Designing a minibinder against a BLUF domain-containing protein

The target, a BLUF domain-containing protein from Acetobacteraceae (possibly one domain of it): MRKAPLCRLVYVSRSALSGSAAENEREVMQILNASRRNNTRDGITGALLFSEDCFAQVLEGSRAAVEKVFERIQIDERHRGTVVLACDPAPAREFGEWAMAYVGREAAREAHYAQFTRENRAAIASQEVLGLLRGAIARTSAA

The starting binder, 64 residues long: SRESDRRVARLNAAVDREIREAFEAALEEAEELGLTEEEFIRLYAEAVDEVDRKYAAALEEVFR

Computed backbone of the complex, before any changes:
Amino acid sequence: MRKAPLCRLVYVSRSALSGSAAENEREVMQILNASRRNNTRDGITGALLFSEDCFAQVLEGSRAAVEKVFERIQIDERHRGTVVLACDPAPAREFGEWAMAYVGREAAREAHYAQFTRENRAAIASQEVLGLLRGAIARTSAA
Amino acid sequence: SRESDRRVARLNAAVDREIREAFEAALEEAEELGLTEEEFIRLYAEAVDEVDRKYAAALEEVFR
């Protein structure tokens, strides 16, 4: 069967986690593990960035799968103010070796919600987010 | 810290890889044994739970 056309969705949201830094990152690890389980099943690849201020994420897969996952993301209470920065057809996966790669808090320190949500800057913000997420796969050994 | 980030990155890469491997192993077993979709889903969920348990202590240690 021919594979369905790929969609790539990039979003940012404001973090609603209110614990200590360690507690919040532990919560993020639980999010990552659930995402990896579901994404592998649904043919989705991607990466997640977490800073104290925001989450940012890229999702790659069929449009139907990406839209369904994004619906769940929008109602998750651990963040709010979700803004889609890009949702476009993609010729190939950029994160295809990853169910969900992760950019930790130190590498994500420059990521701020207000920066990515300025009016008329969604395309620029999308490229900035993708740049940070690509850094995650460059720093980790693909095994 | 940078060294903490490297350790977190390695653990996350290991978890990501092992979940993908668990999916492939469960799919291969399901094909060999003629499992139903429901049986496959349970097999995969169990394998993912085991990966989660395997790495739980290491992830807790890094975030202390």

The site combines an arginine-rich helical face of the target, including R26, M29, R36, R37 and R41, with a loop and strand running from E97 to Y102. The binder's first helix lies across both parts, while its second follows the helical face. All structures and binding effects here are computed, not measured.

Each step edits the template, meaning the best design so far. Edited residues always belong to the binder.

1. What do F23→Y in the first helix and A45→G and F63→L in the second do? Result: Predicted affinity rises, and all three edits enter the template. Y23 keeps an aromatic ring against target T40 and R41, and G45 grazes target R37. The smaller L63 stays on target E25 but trades M29 for R26. No single edit can be credited.

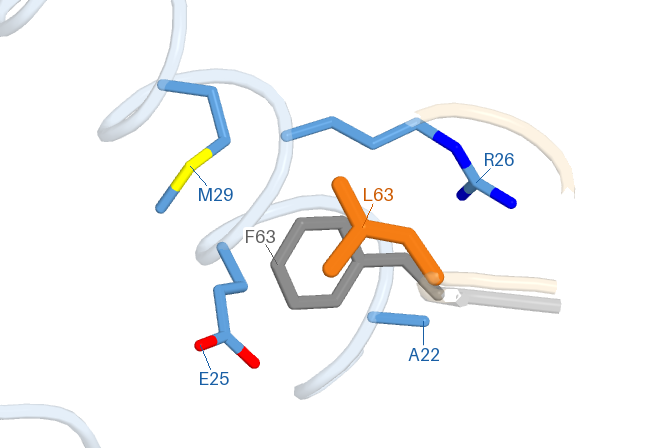
F63→L near target A22, E25, R26 and M29, with the old side chain gray, the new one orange and target residues blue. Throughout, dashed lines are the polar contacts of just the one model drawn; the text goes by what most predictions agree on, which may be fewer bonds.

2. How does R20→E, a charge reversal in the first helix, fare? Result: Predicted affinity falls sharply, so the template stays. R20 donates a hydrogen bond to the backbone of target E97. Glutamate cannot do this and would bring negative charge toward an acidic residue, which may be why the variant has no reliable modelled placement.

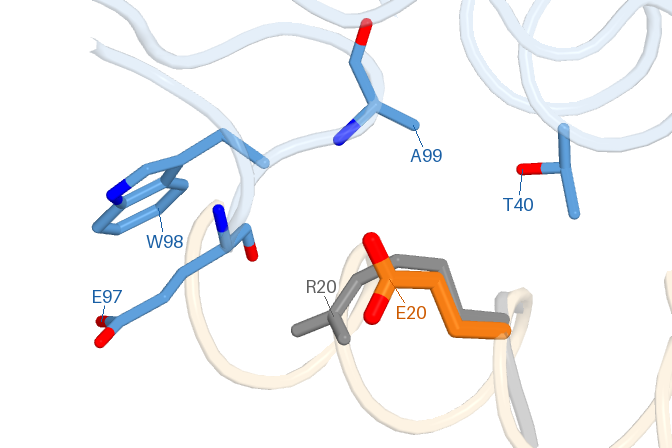
R20→E overlaid on the template's pose, with target T40, E97, W98 and A99.

3. What follows from I19→D together with Y44→L? Result: There is a large fall in predicted affinity, and neither edit is kept. In the template, I19 rests against target R36, while Y44 lies on target R37 and hydrogen-bonds to its backbone. The variant cannot be placed with confidence. Aspartate offers less nonpolar surface and leucine has no hydroxyl, so either could contribute.

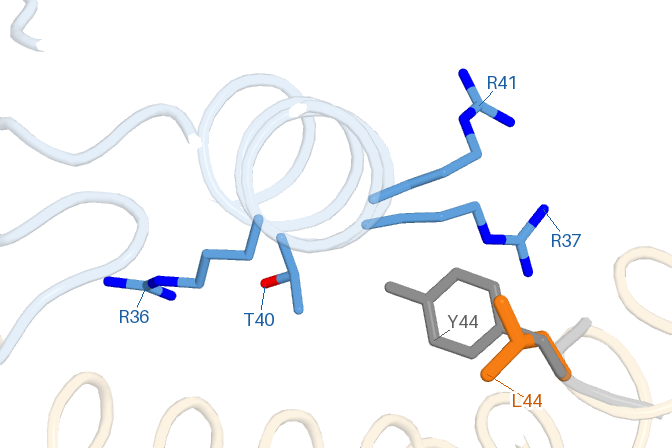
Y44→L overlaid on the template's pose, with target R36, R37, T40 and R41.

4. What does Y44→E, in the second helix, do? Result: Predicted affinity falls, and the template keeps tyrosine. E44 still touches target R37 and forms a salt bridge with it, but the backbone hydrogen bond goes. Binder D49 also loses its bridge to R37, and L63 leaves target R26, though I19 gains target N33. The new charge pair apparently cannot replace what tyrosine provides.

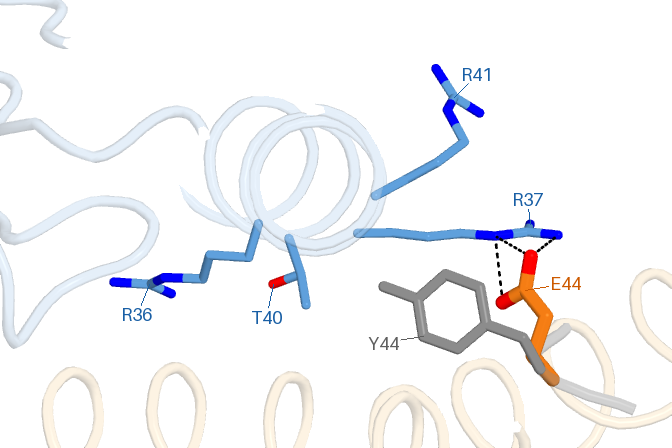
Y44→E beside target R36, R37, T40 and R41.

5. What happens with two tryptophans in the first helix, D16→W and I19→W? Result: Predicted affinity falls steeply, and both are discarded. D16 links the two parts of the site, forming a salt bridge with target R36 and hydrogen bonds to the backbone of target A99 and M100. No dependable pose emerges, plausibly because that network is lost or the large rings crowd R36.

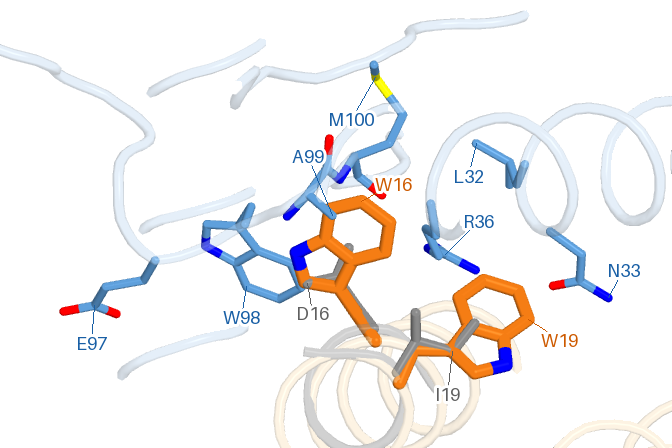
D16→W and I19→W overlaid on the template's pose, with target N33, R36, W98, A99 and M100.

6. Does R2→K, near the binder's amino terminus, make a difference? Result: Predicted affinity holds about level, and the template is unchanged. R2 sits near the like-charged target R109, whereas K2 brushes target E106. Binder L63 also picks up target A22, but these shifts seem to matter little overall.

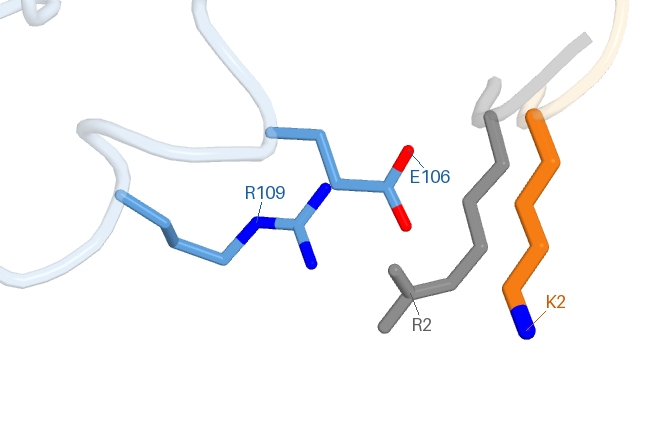
R2→K beside target E106 and R109.

7. How do D16→P, I19→V and R20→Y work together? Result: They bring a steep fall in predicted affinity and are left out. The binding arrangement becomes uncertain. Proline removes the carboxylate that holds target R36 and may distort the helix, valine offers R36 less surface, and tyrosine may miss arginine's bond to target E97. Their shares cannot be separated.

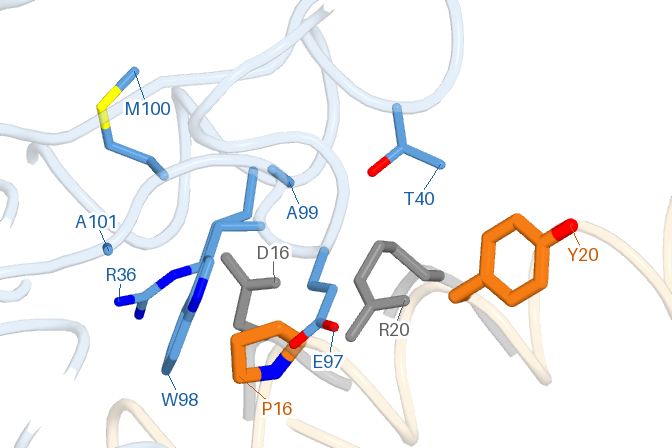
D16→P and R20→Y overlaid on the template's pose, with target R36, T40 and E97 through A101.

8. What comes of R20→D with Y44→Q? Result: Predicted affinity falls far below that of the template, which stands. Both original side chains hydrogen-bond to the target backbone, at E97 and R37 respectively. The variant has no trustworthy pose, but the outcome agrees with steps 2 and 4, where replacing either residue alone is costly.

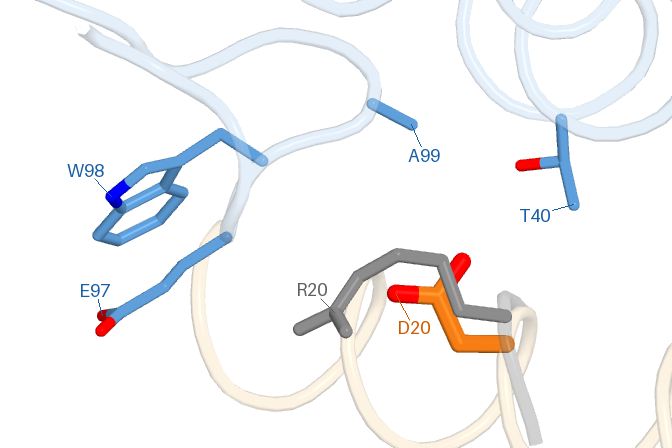
R20→D overlaid on the template's pose, with target T40, E97, W98 and A99.

9. What is the effect of D5→N, N12→W and V15→E, along the first helix? Result: Predicted affinity falls heavily, and none is retained. In the template, D5 bonds to the backbone of target E106, and V15 skims target N33 and R36. N12 lies against target Y102 and hydrogen-bonds to R36. Tryptophan may be too large there, although with three edits and no clear pose this remains a guess.

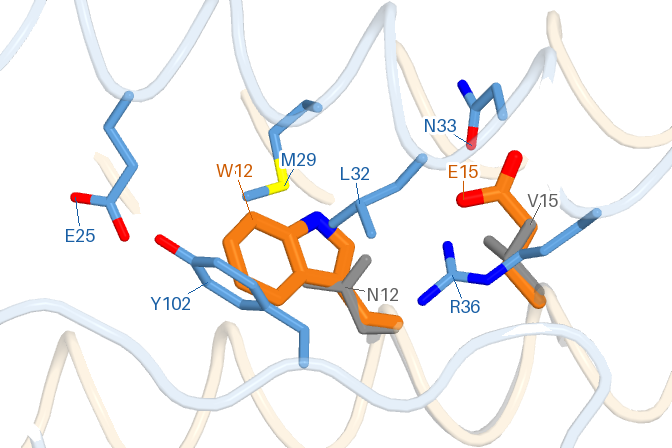
N12→W and V15→E overlaid on the template's pose, with target M29, L32, N33, R36 and Y102.

10. What about D5→S with N12→I? Result: Again the fall in predicted affinity is large, and the template stays. Isoleucine's side chain cannot hydrogen-bond to target R36, and serine may not reach target E106. The variant's position is unresolved. Since this step and step 9 both alter positions 5 and 12, neither shows which matters more.

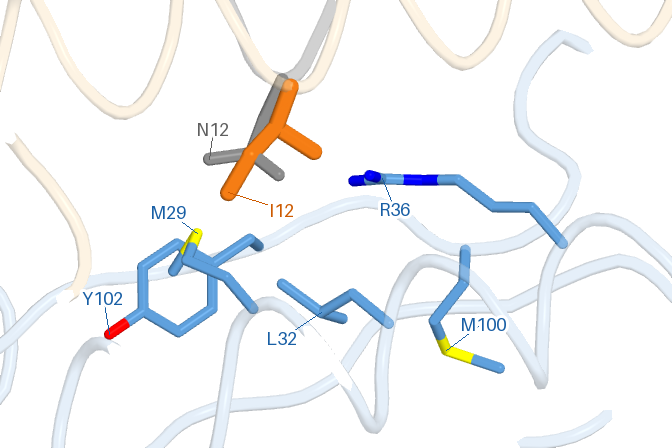
N12→I overlaid on the template's pose, with target M29, L32, R36, M100 and Y102.

11. How does the binder respond to D16→N and Y44→L? Result: Predicted affinity falls sharply, and the pair is dropped. Asparagine keeps roughly aspartate's shape but lacks the charge for a salt bridge to target R36. Leucine gives up the ring and hydroxyl at target R37. Either loss might explain why no convincing complex is modelled.

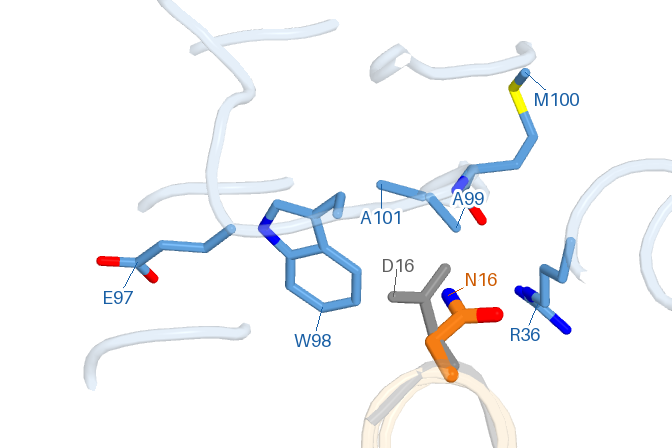
D16→N overlaid on the template's pose, with target R36 and E97 through A101.

12. What do S1→H and L63→M, at opposite ends of the chain, change? Result: Predicted affinity falls, so neither is carried forward. H1, like serine, only grazes target E106. M63 keeps target E25 and R26 and adds M29. Elsewhere, binder D52 gains target N33 and D49 loses its bridge to target R37. These mixed changes do not clearly explain the fall.

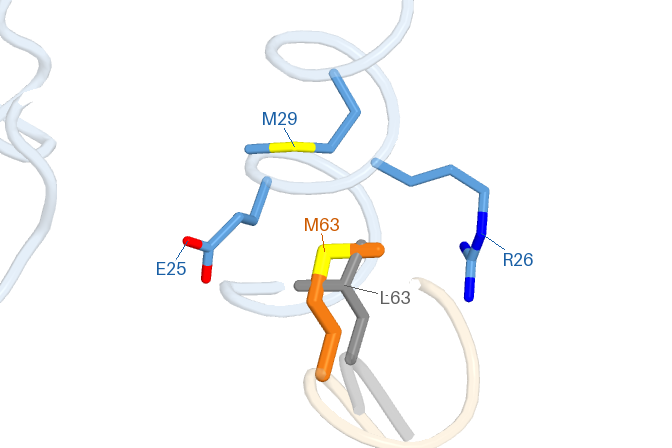
L63→M beside target E25, R26 and M29.

13. How does L63→V, at the end of the second helix, compare? Result: Predicted affinity is essentially unchanged, and the template keeps leucine. The shorter valine still reaches target E25 and R26, which suggests that either branched side chain fits. Binder D5 gains contact with target G104, while L59 loses target M29.

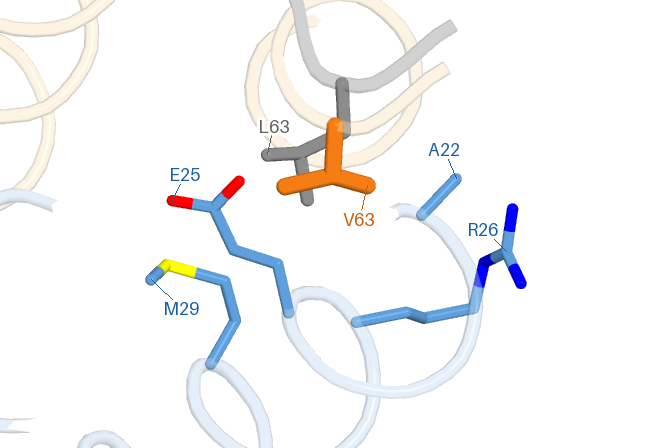
L63→V beside target A22, E25, R26 and M29.

14. What happens when D16→A, I19→V and E60→Y are combined? Result: A large fall in predicted affinity leaves the template as it is. The edits remove the carboxylates that pair with target R36 and R26 and shorten the nonpolar side chain against R36. No pose is well supported. Every variant lacking D16 fares badly, though each carries other edits too.

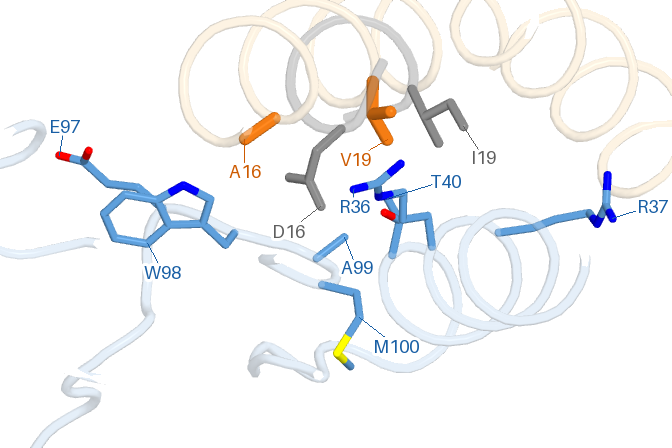
D16→A and I19→V with target R36, R37, T40 and E97 through M100.

15. What do R2→H in the first helix and I41→E in the second bring? Result: Predicted affinity rises, and both join the template. H2 hydrogen-bonds to target E106, replacing an arginine that sits near the positive target R109. I41 has no lasting target contact, whereas E41 forms a salt bridge with target R41. Better charge matching at either position may outweigh the loss of binder D49's bridge to target R37.

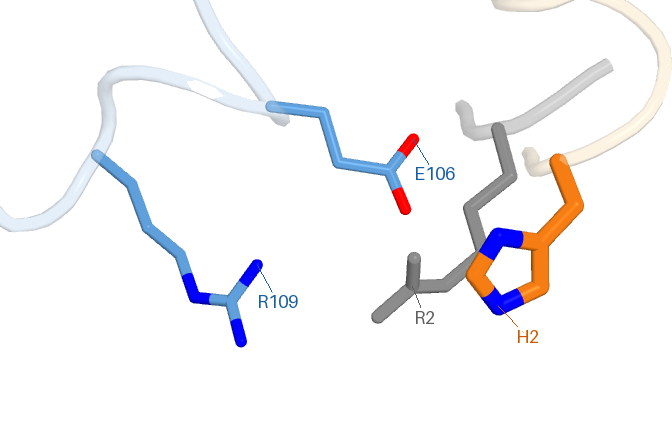
R2→H beside target E106 and R109.

16. Does D52→Y, in the second helix, alter the picture? Result: Predicted affinity stays about the same, and the edit is not adopted. Both side chains lie against target N33, and tyrosine adds a hydrogen bond to its backbone. Binder D5 also gains one to the backbone of target A107. The contacts do not explain why these additions bring no clear benefit.

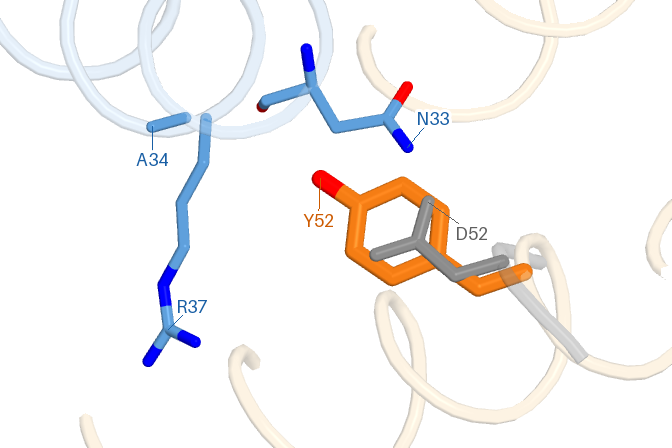
D52→Y beside target N33, A34 and R37.

17. What does V8→L, in the first helix, do? Result: Predicted affinity rises, and this variant becomes the template. V8 rests on target Y102, while the longer L8 meets target M29 instead. Binder A9 loses its contact with target T140. The gain belongs to this one edit, probably because leucine fits well against methionine's nonpolar side chain.

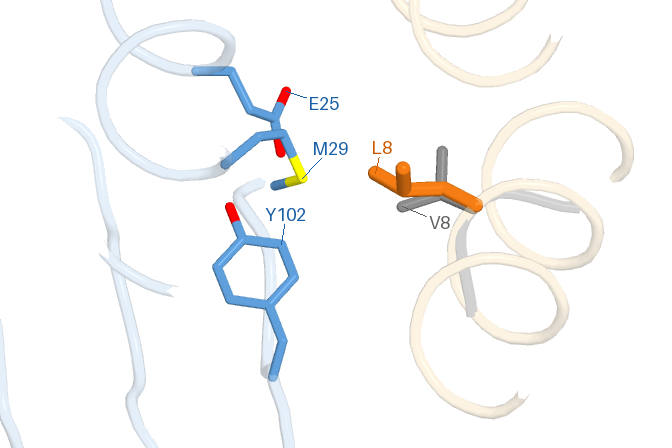
V8→L beside target E25, M29 and Y102.

The best design overall comes from step 17 and carries R2→H, V8→L, F23→Y, I41→E, A45→G and F63→L. Its predicted affinity is far above that of the start, and its interface is modelled with confidence.

Its sequence: SHESDRRLARLNAAVDREIREAYEAALEEAEELGLTEEEFERLYGEAVDEVDRKYAAALEEVLR

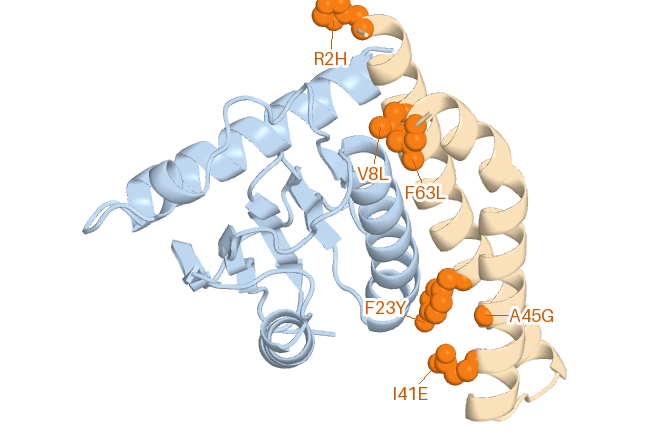
The whole final complex, with the target pale blue, the binder pale orange and side chains that differ from the start as orange spheres.

What does this target want from a binder? The predictions favor a first helix that joins target R36 to the neighboring loop: aspartate at 16 to engage both, arginine at 20 to bond to the backbone, and asparagine at 12 and isoleucine at 19 flanking R36. On the second helix they favor tyrosine at 44 against target R37. Single edits support R20 and Y44, while the case for D5, N12, D16, I19 and E60 rests on contacts and combined edits.

Around that core, the predictions favor leucine at 8 against target M29, and histidine at 2 near target E106 together with glutamate at 41 facing target R41. Position 63 accepts leucine or valine, and position 52 aspartate or tyrosine. They disfavor an acid at 20, glutamate at 44 despite its salt bridge, and combinations that replace the small polar side chains at 12 or 16 with bulky or nonpolar ones.